# Design review: a minibinder against a halobacterial DUF7344 protein

Target, a DUF7344 domain-containing protein from Halobacteria: MCELQSVFRALADTRRRAALSCLQKHQTVFLPDLAEHVAEQERGTDVTTISEEWVRDVYFSLYHKHVPRLEEANLVQYEQSDDVVVKTDRVGEALMEVREAVDSLRQTS

Starting binder, 67 residues: QRLPRGNTHLSPETVARFKREAEEIQADPEAHRRVVEQLDTDEGELARMSVDELLQMVDDLEAAANQ

The two are predicted to dock like this:
């Protein structure tokens, strides 16, 4: 069961959507690796040219804000001891609920 | 399916430092609150998107699962 409002809030950030997209492909991702993938997307270049400081900033934002927001919406689980983020089996259902809600907006406009 | 560990260009020492520093900040409620406030950039992004843009966003996220 998903709270739709929490799902909309979780999807309301470009970095969070990039992180979720990566998790859709890989299901379980080490948080530093997730941070590098997100940083690479933001800079439009390969990871070898991205500063350590940039990756650290992305890592901190994922750790302190974005992963918790995704967890709140039950889209991911963070495993603290292994520093990994795991996609839940609720993501597909949550996306379907968002689509239905958005479709209803078109009918009432 | 897990992304293989060690596929980062960061040393294991650097990775461990990131986690340790993040945990230290989280253990201090005032420091944690300040960091989250600095990171809170946009909670209204979806409200500015058209219906077509929202549906495309959903399509893109669903398509990522097939890669």
């Amino acid at each position: 069961m998903c709270e739709l409002q929490s799902v909309f809030r979780a999807l309301a950030d470009t970095r969070r959507r990039a992180a979720l997209s990566c998790l859709q492909k890989h299901q379980t991702v080490f948080l530093p690796d997730l941070a590098e993938h997100v940083a690479e997307q933001e800079r439009g270049t390969d990871v070898t040219t991205i500063s350590e400081e940039w990756v650290r900033d992305v890592y901190f934002s994922l750790y302190h804000k974005h992963v918790p927001r995704l967890e709140e919406a039950n889209l991911v689980q963070y495993e603290q001891s292994d520093d990994v983020v795991v996609k839940t089996d609720r993501v597909g259902e949550a996306l379907m609920e968002v689509r239905e809600a958005v479709d209803s907006l078109r009918q009432t406009s | 399916q897990r992304l293989p560990r060690g596929n980062t260009h960061l040393s294991p020492e650097t990775v461990a430092r990131f986690k340790r520093e993040a945990e230290e900040i989280q253990a201090d409620p005032e420091a944690h609150r300040r960091v989250v406030e600095q990171l809170d950039t946009d909670e209204g992004e979806l409200a500015r998107m058209s219906v077509d843009e929202l549906l495309q966003m959903v399509d893109d996220l669903e398509a990522a699962a097939n890669q």

The site is mostly helical. The binder's opening loop runs past target F30, D33 and E36, and its helices 1 and 2 meet an aromatic face formed by target Y59, F60, Y63 and H64. Helix 3 lies beside target A12 and R17, while helix 4 covers target L20, L95 and V102.

All structures and effects on binding are computed, and none has been tested experimentally. Each variant makes replacements in the baseline, the best binder so far, and is compared with it.

## The opening loop and the aromatic face

P4S replaces a loop proline that only grazes target D33. Predicted binding holds steady against the baseline. Serine rests against D33, but binder L3 loses its backbone hydrogen bond to target T28, so gains and losses may cancel. Proline stays.

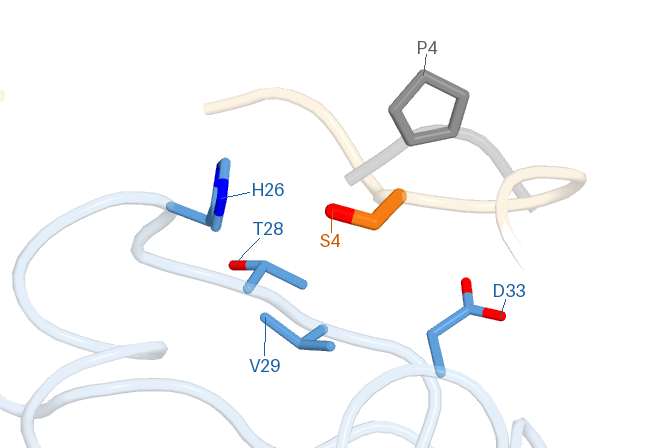
P4S, with the old side chain in gray, the new one in orange, and target H26, T28, V29 and D33 in blue. Dashes in these pictures mark polar contacts in a single prediction; a bond that most other predictions lack is treated as absent in the text.

F18Y adds a hydroxyl to a helix 1 ring that lies against target E52, V55, R56 and Y59. This leaves modeled affinity about as it is. A hydrogen bond to the E52 backbone may just offset lost packing on V55, and phenylalanine stays.

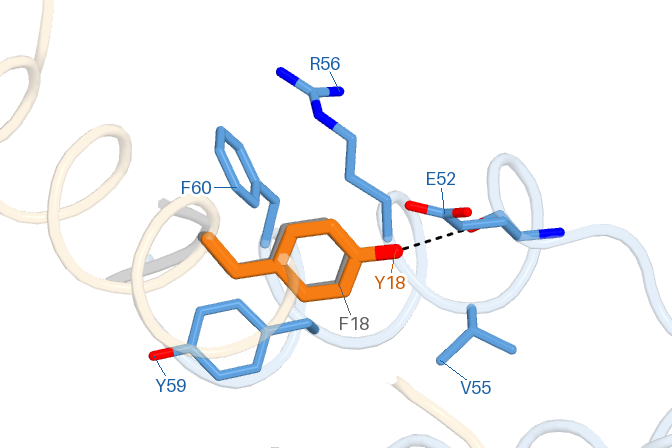
F18Y beside target E52, V55, R56 and Y59.

The binder is altered by V35M in helix 2, where valine touches target H64. Its predicted grip tightens. Methionine keeps that contact and also reaches target F60, probably because a longer, flexible side chain can span both rings. V35M enters the baseline.

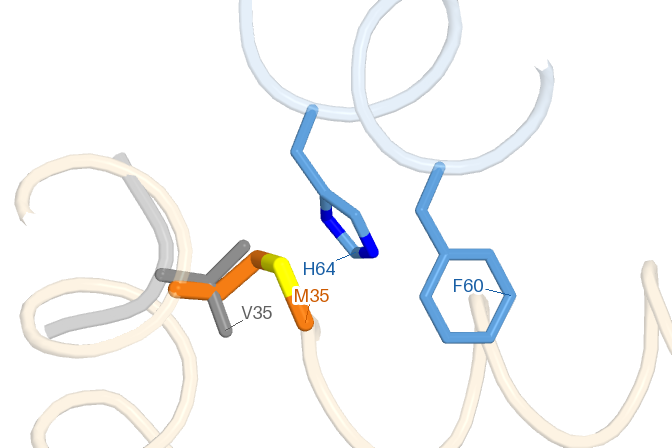
V35M beside target F60 and H64.

Binder K19, in helix 1, hydrogen-bonds to the backbone of target Q80 and S81 and touches D83. If we introduce K19N, we can expect steady binding. Asparagine bonds to target Y59 and D83 instead, apparently an even trade, and lysine is retained.

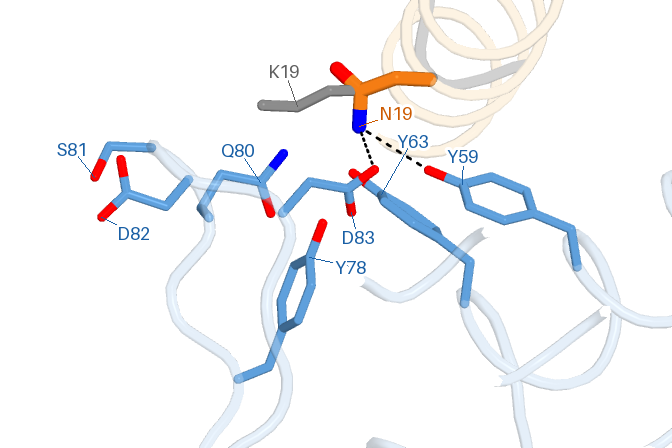
K19N near target Y59, Q80, S81 and D83.

A turn further along, binder E23 hydrogen-bonds to target Q80. As a result of E23G, computed affinity decreases. Glycine loses the bond and only brushes target Y63; its flexibility may also destabilize the helix. Glutamate stays.

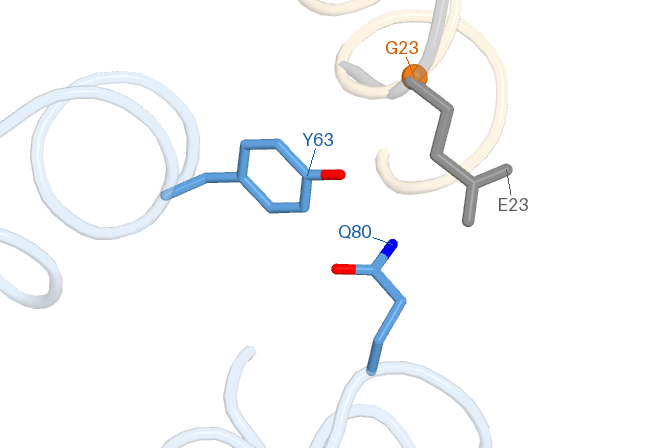
E23G near target Y63 and Q80.

## Contacts along helices 4 and 1

L55Y replaces a helix 4 leucine resting on target V102. The variant's modeled binding is judged equivalent to the baseline's. Tyrosine adds contact with target R99 and R106 and a hydrogen bond to D103, but binder D52 loses its salt bridge to target R106, which may cancel the benefit. Leucine stays.

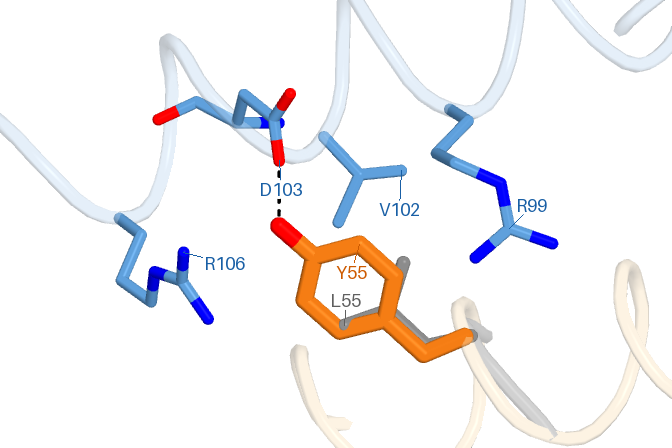
L55Y beside target R99, V102, D103 and R106.

A22T enlarges a helix 1 alanine that sits against target F60 and Y63. Predicted binding deteriorates sharply. Threonine keeps only the Y63 contact, and binder K19 and E23 lose their hydrogen bonds to the target's Q80–S81 segment. The branched side chain probably fits poorly against the rings and shifts the helix, so alanine is retained.

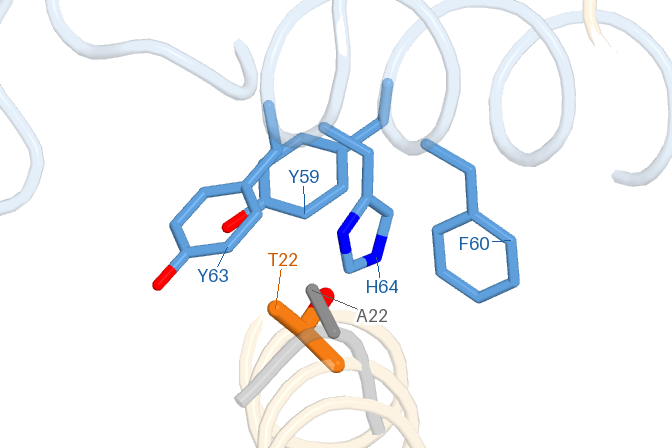
A22T beside target Y59, F60, Y63 and H64.

## Helix 3 and the preceding loop

Binder E45, in helix 3, forms a salt bridge with target R17, hydrogen-bonds to target T14, and touches A12 and the like-charged D13. E45Y leaves predicted affinity essentially unchanged. Tyrosine lies against target R17, while binder D42 now approaches target D13. The replacement is not kept.

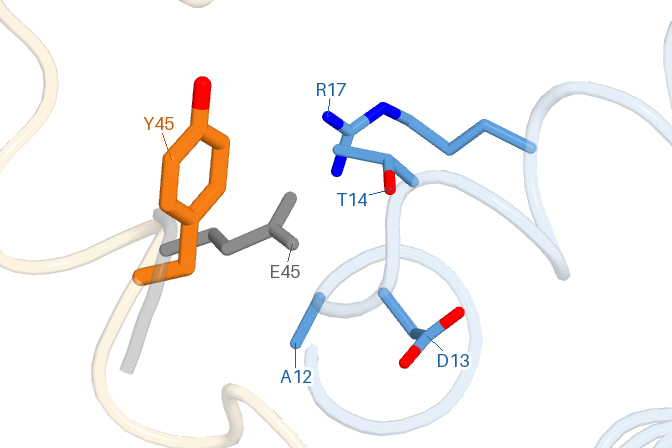
E45Y near target A12, D13, T14 and R17.

The same salt-bridging glutamate is altered by E45L, and the modeled grip stays much as it was. Leucine touches only target A12. Relief from repulsion by D13 may compensate for the missing polar bonds, and the baseline stands.

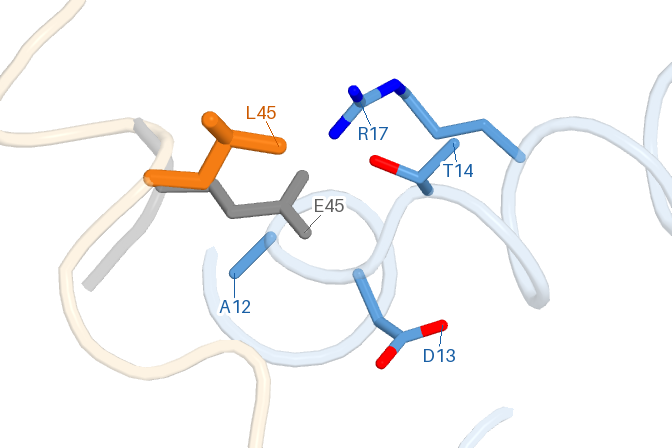
E45L near target A12, D13, T14 and R17.

If we introduce E45H at this contact with target T14 and R17, the prediction is steady binding. Histidine hydrogen-bonds to target R17. Glutamate stays, though its charge appears dispensable.

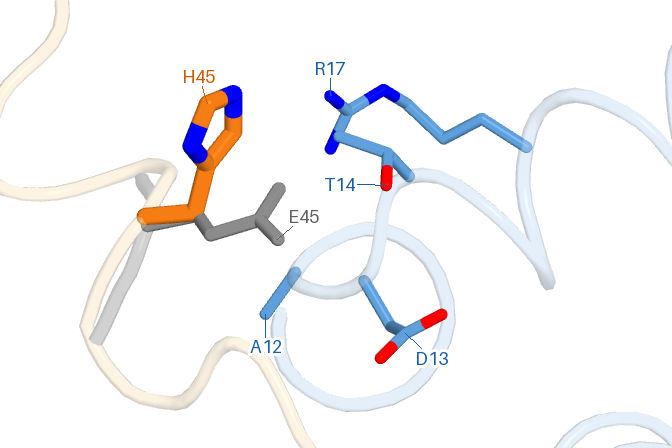
E45H near target A12, D13, T14 and R17.

In the loop after helix 2, binder L39 touches target S61 and K65 and makes a backbone hydrogen bond to K65. With L39V, predicted affinity increases. Valine keeps these contacts and adds target H66, while binder V36 gains packing and a backbone hydrogen bond with K65. The shorter side chain may let this segment settle closer, and L39V is carried forward.

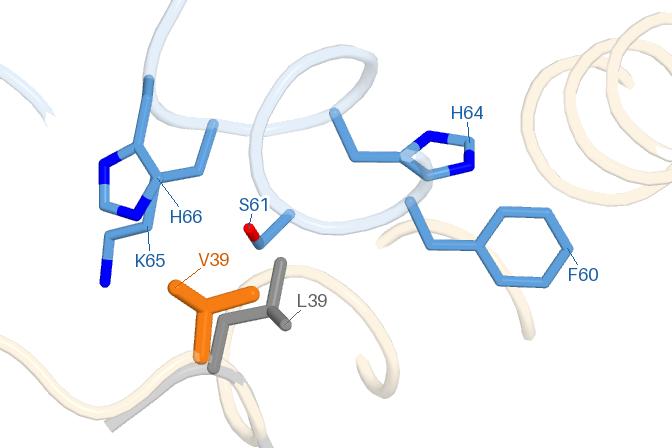
L39V beside target S61, H64, K65 and H66.

## Around target D83, V102 and R17

K19Q replaces a lysine that now touches target Y63 and D83 and bonds to the Q80 backbone. The variant's computed binding is judged comparable to the baseline's. Glutamine hydrogen-bonds to D83, seemingly exchanging one polar partner for another, and is not adopted.

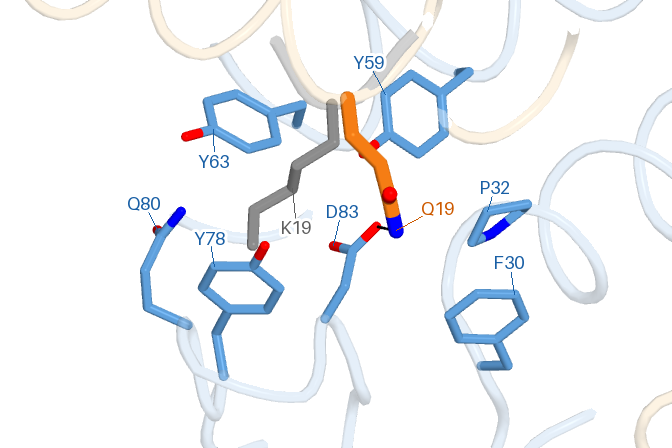
K19Q near target Y63, Q80 and D83.

L55M puts a more flexible side chain at the helix 4 contact with target V102. Predicted binding holds steady. Methionine also reaches target R99 and D103, but as with tyrosine, wider contact with these charged neighbors seems to add little. Leucine stays.

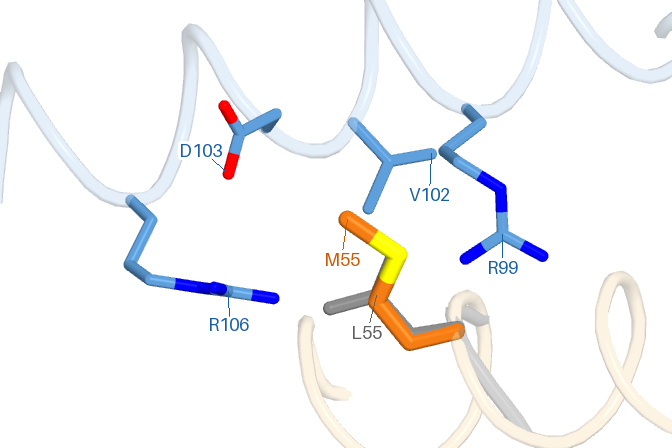
L55M beside target R99, V102 and D103.

E45G removes the binder side chain that bonds to target T14 and R17. This leaves expected affinity about level. Glycine scarcely reaches target A12, though new contacts elsewhere, including a backbone hydrogen bond from binder D42 to target D13, may compensate. The baseline is unchanged.

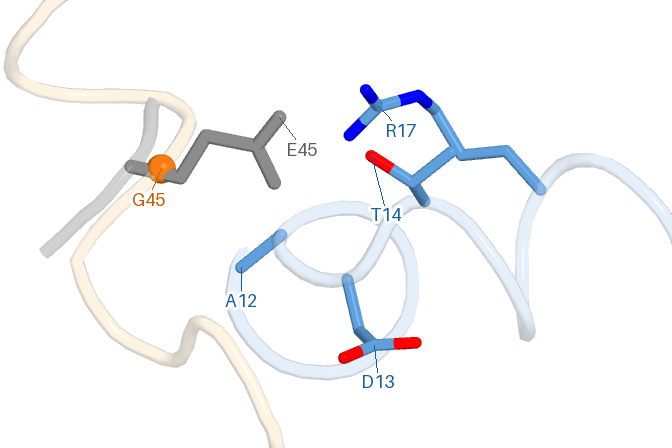
E45G near target A12, D13, T14 and R17.

The binder is altered by K19R, at the lysine contacting target Y63, Q80 and D83. Its predicted grip is much the same. Arginine keeps the Q80 backbone bond and adds a salt bridge to D83, whose value may be offset by the cost of shedding water. Lysine remains.

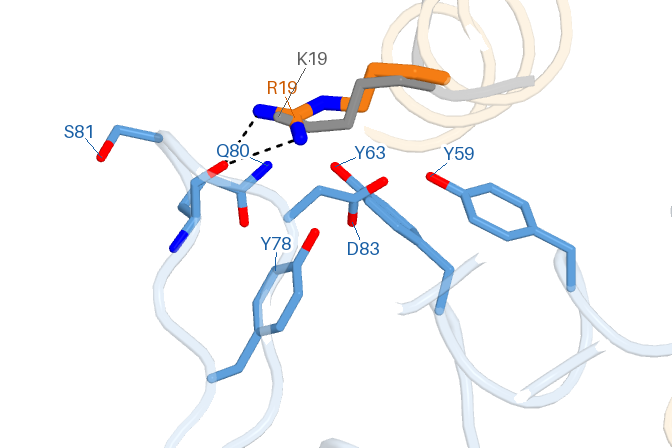
K19R near target Y63, Q80 and D83.

## The start of helix 1 and the connecting loops

One variant combines V15Y and D40P. Binder V15, in helix 1, rests on target F30 and P32, while D40, in the loop after helix 2, only skims target D13. With both replacements, we can expect tighter binding. Tyrosine gives up F30 but lies against target P32, E36, V55 and Y59 and hydrogen-bonds to E36. Binder T8 also gains packing nearby, while proline remains at the margin of the interface.

The tyrosine may fill space between target helices and the proline may stiffen its loop, but their contributions cannot be separated. Both enter the baseline.

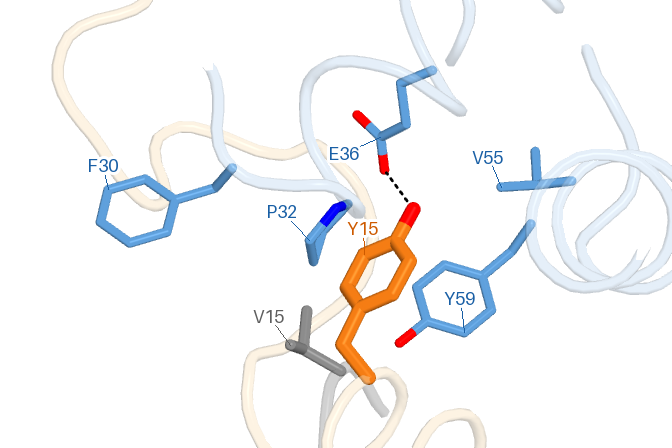
V15Y beside target F30, P32, E36, V55 and Y59.

Another variant pairs F18H with K19R. Binder F18 lies against target E52, R56 and Y59, and K19 contacts target Q80 and D83. As a result of the pair, modeled affinity decreases. Arginine again bridges to D83, but histidine loses E52. Binder Y15, E21 and E23 also lose interactions with target Y59, R56 and Q80, respectively.

Since K19R alone is neutral on an earlier baseline, the smaller, more polar ring at position 18 is the likelier cause, although it is not tested alone. Neither replacement is kept.

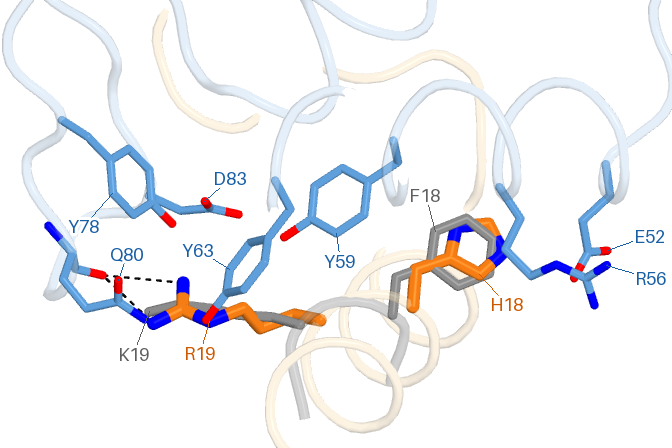
F18H and K19R near target E52, R56, Y59, Q80 and D83.

## Charged residues toward the binder's ends

R5Y replaces an opening-loop arginine in glancing contact with target F30 and D33. The variant's predicted binding is judged equivalent to the baseline's. Tyrosine finds no consistent partner, suggesting that this position contributes little. Arginine stays.

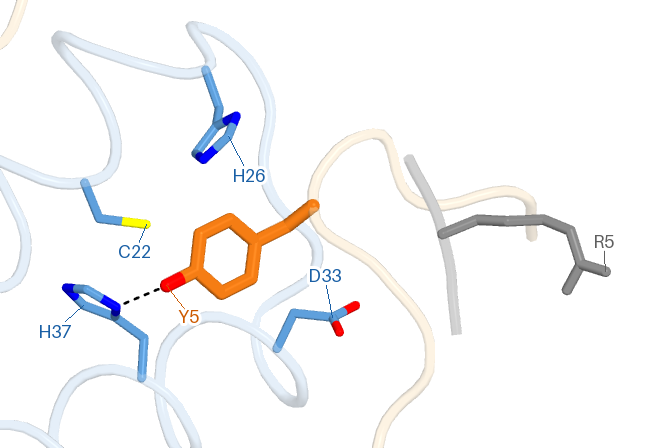
R5Y, with the old binder overlaid on the new pose, near target C22, H26, D33 and H37.

D59N neutralizes a helix 4 aspartate that forms a salt bridge with target R99. Computed binding holds steady. Asparagine hydrogen-bonds to the same arginine, which appears to be enough. Aspartate is retained.

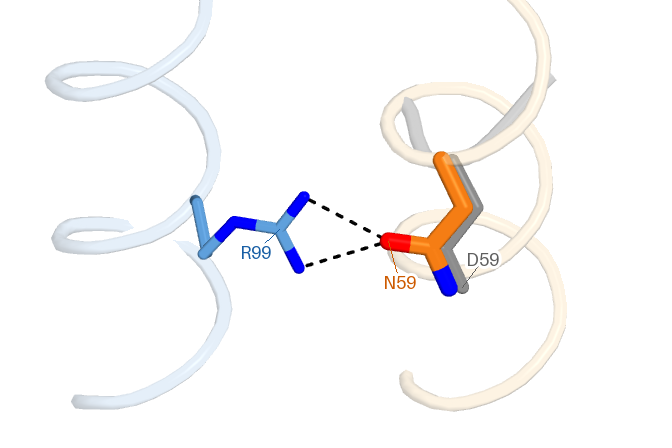
D59N beside target R99.

## The whole interface

The best design carries V15Y, V35M, L39V and D40P. It is predicted to bind far better than the starting binder, and its interface is modeled with confidence.

Its sequence: QRLPRGNTHLSPETYARFKREAEEIQADPEAHRRMVEQVPTDEGELARMSVDELLQMVDDLEAAANQ

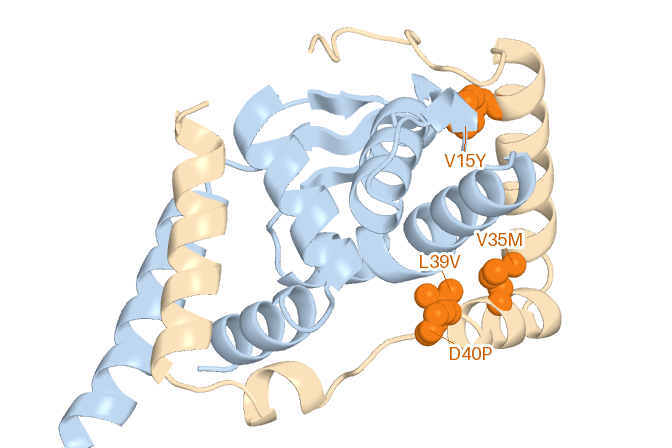
The whole complex, with the target in pale blue, the binder in pale orange, and side chains that differ from the start as orange spheres.

The predictions favor a close fit along the target surface from P32 and E36, across the aromatic face, to H66. On binder helix 1, that means phenylalanine or tyrosine at 18, a small alanine at 22, and glutamate at 23 within reach of target Q80. Tyrosine at 15 is favored together with proline at 40. Position 35 prefers a long hydrophobic side chain spanning target F60 and H64, whereas 39 prefers a compact valine beside target K65. Helix 4 supplies further hydrophobic contact through binder V58 and L61, though neither is varied here.

Binder positions 4, 5, 19, 45, 55 and 59 tolerate the single replacements tried, and extra contacts there bring no clear predicted gain. The predictions argue against a branched residue such as threonine at 22 most strongly, and also against glycine at 23 and histidine at 18 paired with arginine at 19.